Researcher: The target is a bacterial DNA-binding family protein, with this sequence: MTKNELIKEIAREADVTVDEARKCLDAFTNTITTSLQKQQPVTLVGFGTFVSKKRAAREGRNPKTGEALKIAATIVPGFKAGKSLKEAVAQSKVKKVAKKANDDKSINVKPKNTTTKKTKK

The starting minibinder is: SESPFEMMVRMVKKMKPKQREEMYDMLDDLLEKYSKMDEKGELSPDDAEMFLIVMFLHGVFALVIANQ

Modelled complex:
Amino acid sequence: MTKNELIKEIAREADVTVDEARKCLDAFTNTITTSLQKQQPVTLVGFGTFVSKKRAAREGRNPKTGEALKIAATIVPGFKAGKSLKEAVAQSKVKKVAKKANDDKSINVKPKNTTTKKTKK
Amino acid sequence: SESPFEMMVRMVKKMKPKQREEMYDMLDDLLEKYSKMDEKGELSPDDAEMFLIVMFLHGVFALVIANQ
């Protein structure tokens, strides 16, 4: 999947022009990249914070051979989800787990033996 | 007048729910791929750009899906 393929998919599915989707994505990524090059976080209210992770030049290791590798210093993008997004994602995971847990009832064990219940039937 | 972030959220909201979820699943797979490349120290500059793009889109899709 390339950047251009992502743009085309977004444009097709959102019923907008490829040019409009590209302009939107490029404006955002350029803004983020410019700030991250200065090691300045970019916070989007209601979403999260883009951060830069500075990876110093270092001696790495090849995990397969154990040989030393020289790893150049780089800046790697990171993302920290804001409270609203974290809660939304956790709520989805909790709902998914709770639906399966209701079938299993593992949290609320009583002296009685319980069987797995299926709600579909 | 509309920020690029707000515009992308609006675009994703226009998608059919099924297509939104399919794209989210694809973005989740890409996010894992680039995260593994990052852990191995194998991100090229072009890969780092894609990693940023995928982080952004993945987050936008997650936000929209959670609020649908």

Modeller: Every structure and outcome here is computed, and none is measured.

Researcher: The first round is L52A/M55Q, both in the binder's third helix. What happens?

Modeller: Predicted affinity falls sharply, so the starting design remains the running best. The binder's L52 lies against the target's I32 and F50, and its M55 against the target's P77, G78 and F79. Alanine removes hydrophobic bulk and glutamine adds polarity. Either could explain why the variant has no reliable placement on the target.

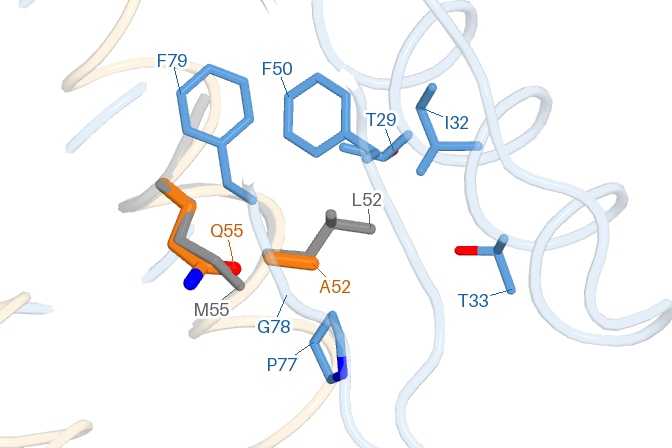
L52A/M55Q is overlaid on the earlier pose near the target's I32, F50 and F79, with old side chains gray, new ones orange and target residues blue. Here and below, any dashes link polar atoms that lie close in one sampled model; the text goes by what most predictions agree on, which may be fewer bonds.

Researcher: What about D38N/F56Y, in the second and third helices?

Modeller: The predicted effect is strongly negative, and the pair is dropped. The binder's D38 forms a salt bridge with the target's R55, while its F56 nestles among the target's L25, F28, F47 and F50. Losing the charge may hurt, as may pushing a hydroxyl into that oily pocket. The variant's pose is too uncertain to say which.

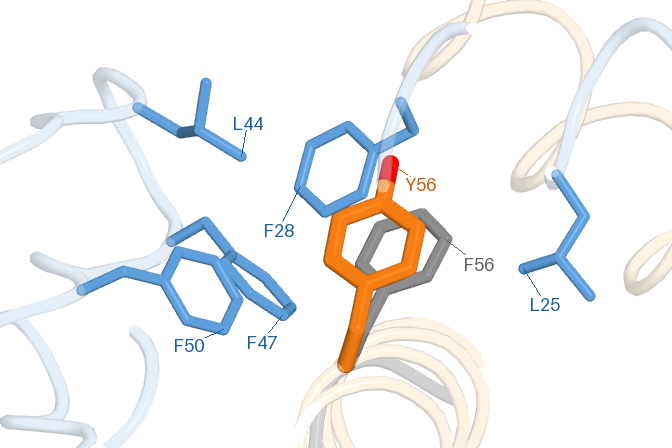
F56Y is superimposed on the earlier pose among the target's L25, F28, F47 and F50.

Researcher: And E21K, a charge reversal in the second helix?

Modeller: Predicted affinity is essentially unchanged, and E21 stays. Neither glutamate nor lysine keeps a lasting contact with the target, which probably explains the indifference to charge.

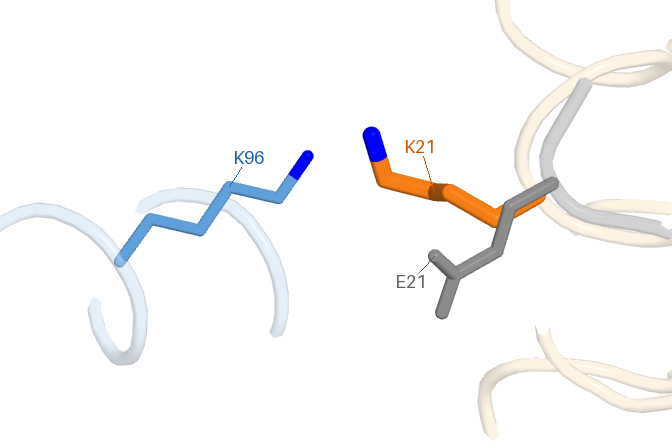
E21K is shown with the target's K96.

Researcher: How does M55Q do alone?

Modeller: It is predicted to weaken binding severely and is discarded. Methionine covers the target's P77, G78 and F79, whereas glutamine leaves the complex without a dependable pose. A polar amide at that reach seems ill suited to this largely nonpolar surface. This edit suffices for a loss like the first round's, so the effect of L52A remains unknown.

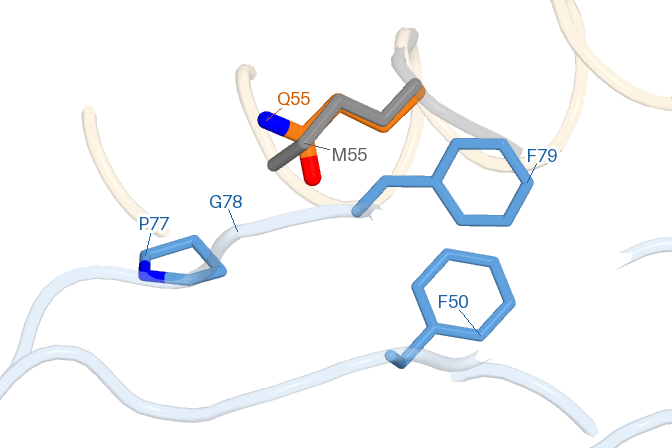
M55Q is overlaid on the earlier pose beside the target's F50, P77, G78 and F79.

Researcher: Next is M23R, in the second helix.

Modeller: It makes little predicted difference and is not kept. Methionine rests on the target's E9 and E13. Arginine forms salt bridges with both and leans on the target's I10, but also brings its positive charge close to the target's R12. That repulsion may offset the attraction.

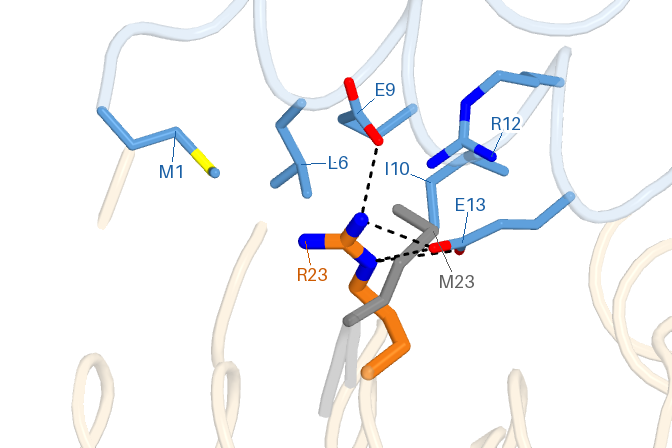
M23R appears with the target's E9, I10, R12 and E13.

Researcher: What comes of K14Y/F51V, in the first and third helices?

Modeller: The pair is predicted to destabilize the complex, so the running best stands. The binder's K14 sits against the target's A14 and hydrogen-bonds to its backbone, while tyrosine only grazes it. The binder's V51 makes fuller contact with the target's P77 than F51 does, and its E49 gains contact with the target's T29. The lost hydrogen bond is a plausible cause, though neither edit is seen alone.

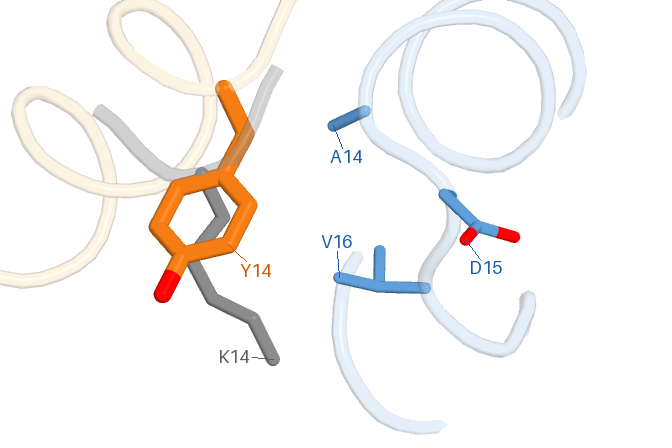
K14Y is shown beside the target's A14, D15 and V16.

Researcher: And M7Y/L57I, in those same helices?

Modeller: Predicted affinity drops steeply, and both are set aside. The binder's M7 touches the target's C24, and its L57 fits against the target's L6 and I10. Tyrosine is bulkier than methionine and isoleucine branches closer to the backbone than leucine, so either might spoil a close fit. No trustworthy pose emerges to settle it.

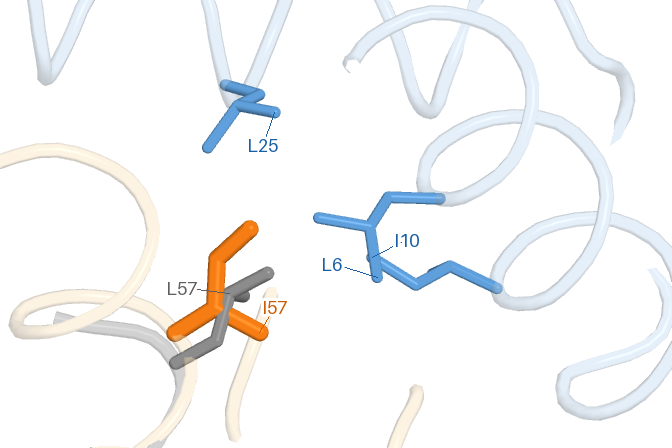
L57I is superimposed on the earlier pose near the target's L6, I10 and L25.

Researcher: What does A48M do, in the third helix?

Modeller: It is predicted to strengthen binding, and this becomes the running best. Alanine only brushes the target's P77, while methionine reaches both V76 and P77. The longer side chain probably covers nonpolar surface that alanine leaves open. Elsewhere, the binder's M23 picks up contact with the target's I10.

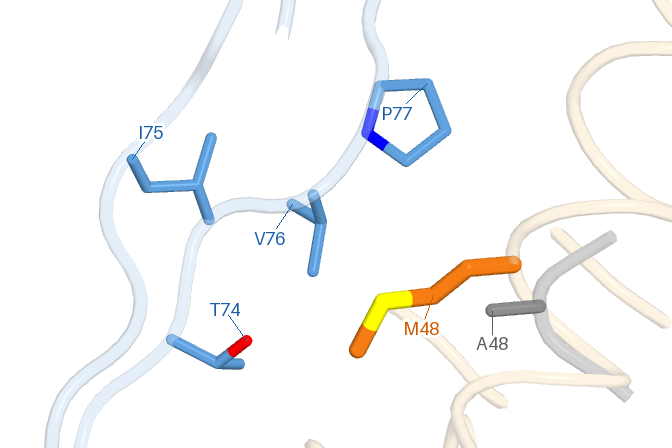
A48M is shown with the target's T74, I75, V76 and P77.

Researcher: With A48M in place, what about M55Y/A66E, also in the third helix?

Modeller: The predicted effect is heavily negative, and neither is retained. The binder's flexible M55, over the target's P77, G78 and F79, becomes a rigid ring. Its small A66, against the target's A88, becomes larger and charged. Either could be a poor fit, and the variant cannot be placed with confidence.

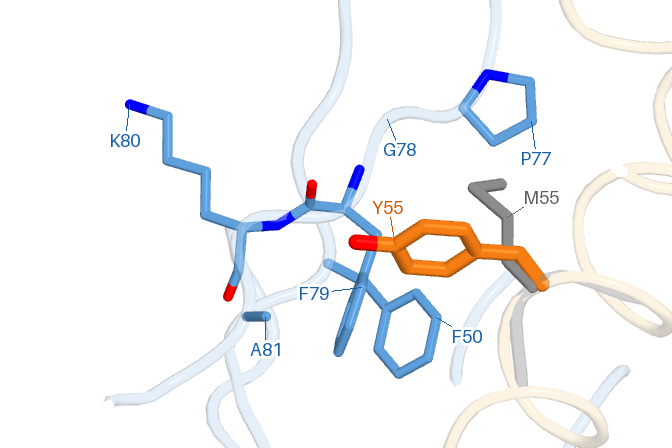
M55Y is overlaid on the earlier pose near the target's F50, P77, G78 and F79.

Researcher: How about K40Y/I65L, in the second and third helices?

Modeller: Predicted affinity holds about level, so the running best keeps only A48M. The binder's K40 has a backbone hydrogen bond with the target's R58, while Y40 has no persistent contact. The binder's I65 has none either, and L65 just skims the target's V94. Both positions seem peripheral.

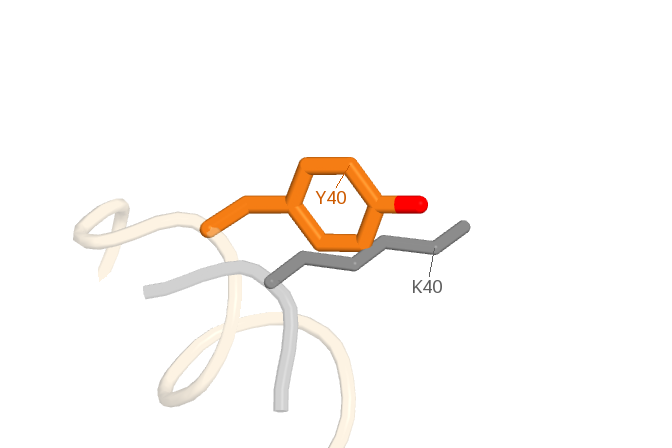
K40Y is shown with no target residue near enough to draw.

Researcher: Then K14E/E49W, in the first and third helices?

Modeller: These are predicted to destabilize the complex greatly and are left behind. The binder's K14 rests on the target's A14, and its E49 forms a salt bridge with the target's K3. Tryptophan cannot make that bridge, and glutamate at 14 might be repelled by the target's nearby D15. Without a credible pose, both explanations remain inferences.

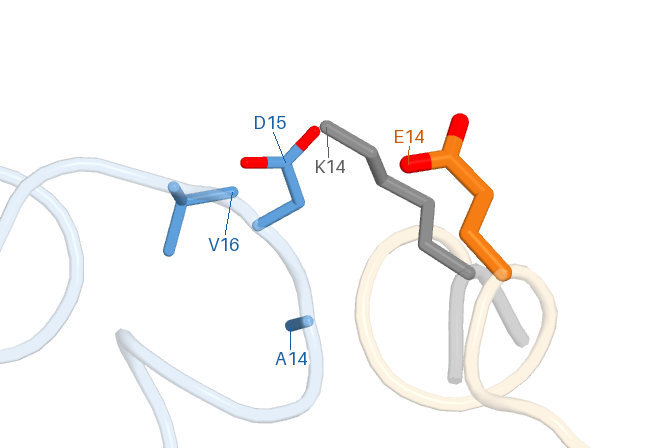
K14E is superimposed on the earlier pose by the target's A14, D15 and V16.

Researcher: What follows from K36R/M55R, in the second and third helices?

Modeller: Predicted affinity rises, and both join A48M in the running best. The binder's position 55 trades the target's P77 and G78 for F50 while keeping F79. Arginine's long chain and flat, charged tip can lie against aromatic rings, which may suit this spot. The binder's K36 scarcely meets the target's K121 and R36 has no regular partner, so M55R is the likelier contributor, though it is not isolated.

Other contacts shift too. The binder's L63 gains the target's S84, while the binder's M48, F56 and V60 lose the target's P77, F50 and F47, respectively.

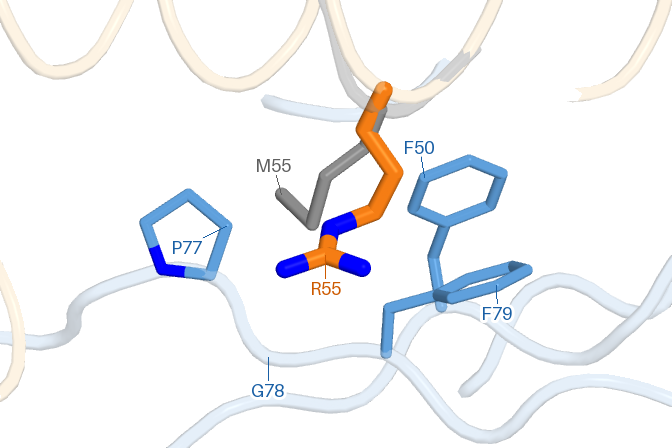
M55R is shown with the target's F50, P77, G78 and F79.

Researcher: Next is Y24F/L43M, in the second helix and the loop after it.

Modeller: The pair is predicted to weaken binding drastically and is not adopted. The binder's Y24 lies against the target's S92 and hydrogen-bonds to it, while its L43 has no consistent target contact. The variant's placement is unreliable, and suspicion falls on the missing tyrosine hydroxyl.

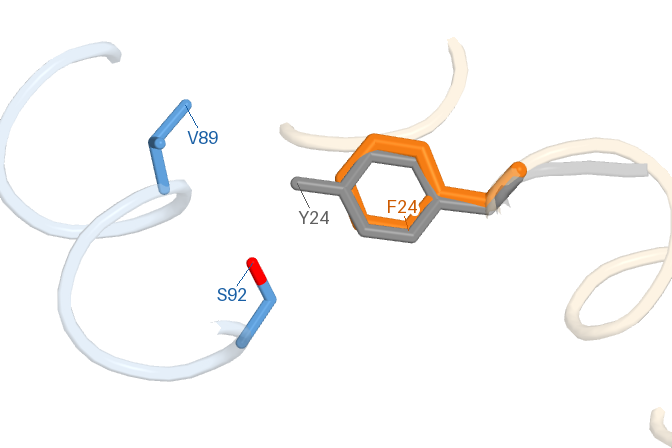
Y24F is overlaid on the earlier pose near the target's V89 and S92.

Researcher: And Y24F by itself?

Modeller: The predicted effect is again strongly negative, so Y24 stays. Phenylalanine keeps the ring but lacks the hydroxyl, and that alone leaves no convincing pose. The hydrogen bond to the target's S92 therefore looks important, and L43M is not needed to explain the previous round.

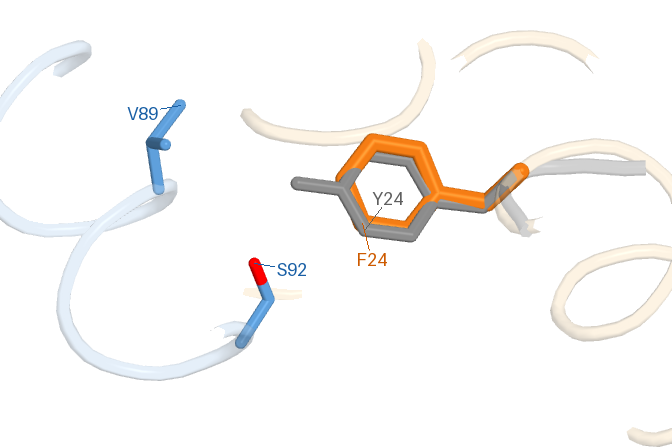
Y24F, as a lone edit, is superimposed on the earlier pose beside the target's V89 and S92.

Researcher: What about R55N, in the third helix?

Modeller: Predicted affinity plunges, and arginine is retained. It spans the target's F50 and F79, whereas asparagine yields no well-defined complex and is probably too short and polar to cover those rings. Taken with glutamine's result, this suggests the site wants the reach and packing surface of methionine or arginine.

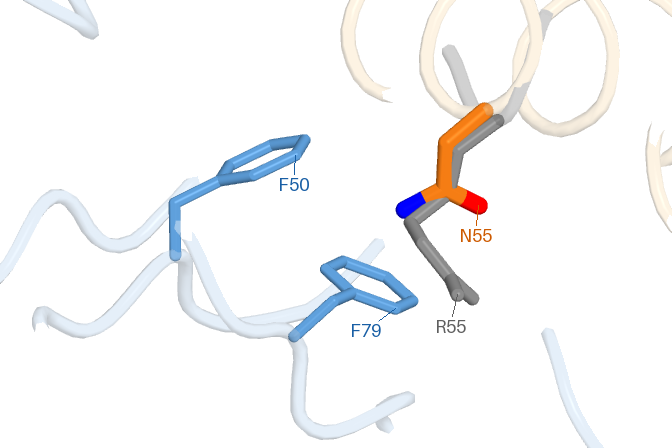
R55N is overlaid on the earlier pose with the target's F50 and F79.

Researcher: How does M8R fare, in the first helix?

Modeller: It is predicted to destabilize the complex severely, so M8 remains. Methionine tucks against the target's I10, C24 and L25, and with arginine the pose becomes uncertain. The likely cost is burying a charge in a hydrophobic patch that offers no aromatic ring like those near the binder's position 55.

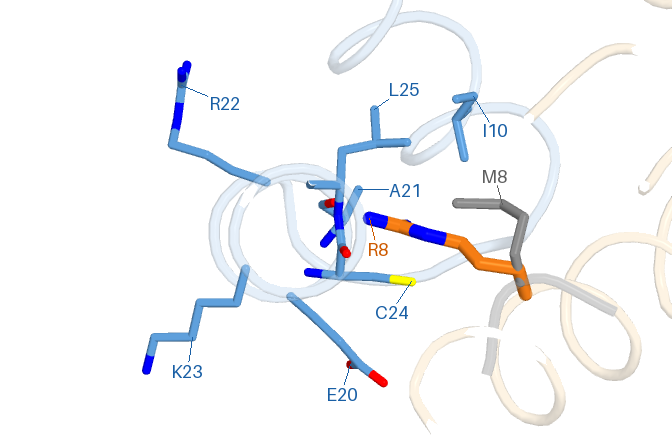
M8R is superimposed on the earlier pose near the target's I10, C24 and L25.

Researcher: And Y24H/L63I, in the second and third helices?

Modeller: This pair is predicted to weaken binding and is not carried forward. The binder's H24 hardly reaches the target's S92, and the hydrogen bond is gone. The binder's L63 touches the target's F47, S84 and L85, but I63 keeps only L85. The binder's F56 does gain the target's L44. Either edit could account for the decline, which is milder than with Y24F for reasons the contacts leave unclear.

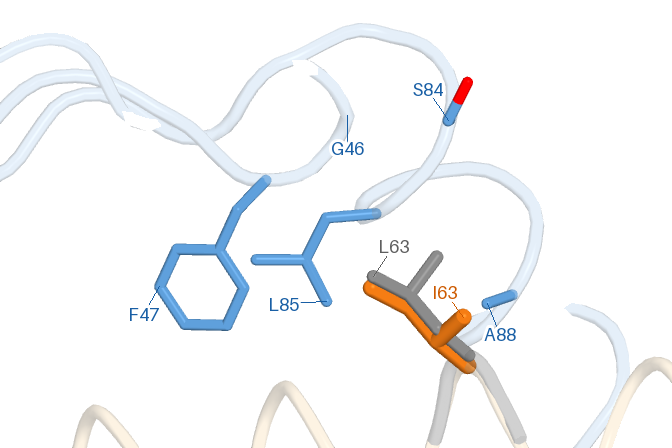
L63I is shown among the target's F47, S84, L85 and A88.

Researcher: What happens with M11I, in the first helix?

Modeller: The predicted effect is about neutral, and M11 stays. Methionine contacts the target's V16, E20 and A21, while isoleucine keeps only V16. The binder's M7 gains the target's E20 and its K14 gains the target's V16, which may compensate. However, the binder's M8 loses the target's I10, and K14 loses its hydrogen bond to the target's A14 backbone. That bond thus seems dispensable here, which weakens it as the explanation for K14Y/F51V.

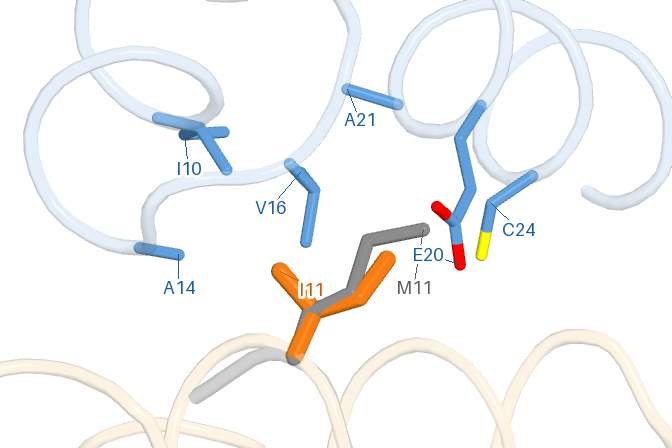
M11I is shown with the target's V16, E20 and A21.

Researcher: Which design is best overall?

Modeller: The one carrying K36R/A48M/M55R, which has a confidently modelled interface and higher predicted affinity than the start: SESPFEMMVRMVKKMKPKQREEMYDMLDDLLEKYSRMDEKGELSPDDMEMFLIVRFLHGVFALVIANQ

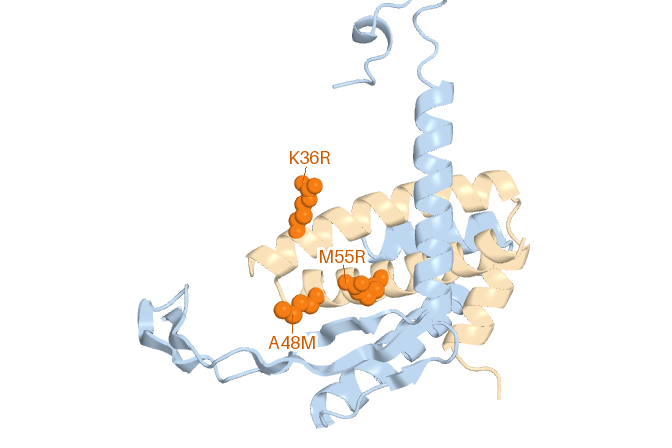
The whole final complex shows the target in pale blue and the binder in pale orange, with side chains that differ from the start as orange spheres.

Researcher: So what does this target want from a binder?

Modeller: The predictions favor a hydrophobic core built from the binder's first and third helices. Its M8 and L57 cover the target's I10 and L25, while its L52, I53 and F56 meet the surface formed by the target's L25, F28, T29, I32, F47 and F50. The binder's L63 and A66 extend this to the target's L85 and A88. Of these binder positions, only M8 is changed alone, so support for the others comes from contacts and paired edits.

At binder position 55, the predictions favor a long, flexible side chain, with arginine against the target's F50 and F79 in the best design. They prefer methionine to alanine at 48, although its contacts fade in the final complex. At 24 they favor tyrosine, whose hydroxyl can reach the target's S92. An acid at 49, paired with the target's K3, also looks worth keeping, on less direct evidence.

The clearest things to avoid are arginine at binder position 8, an amide at 55 and loss of the hydroxyl at 24. Positions 11, 21, 23, 40 and 65 tolerate the edits tried, but even the new salt bridges at 23 bring no predicted gain.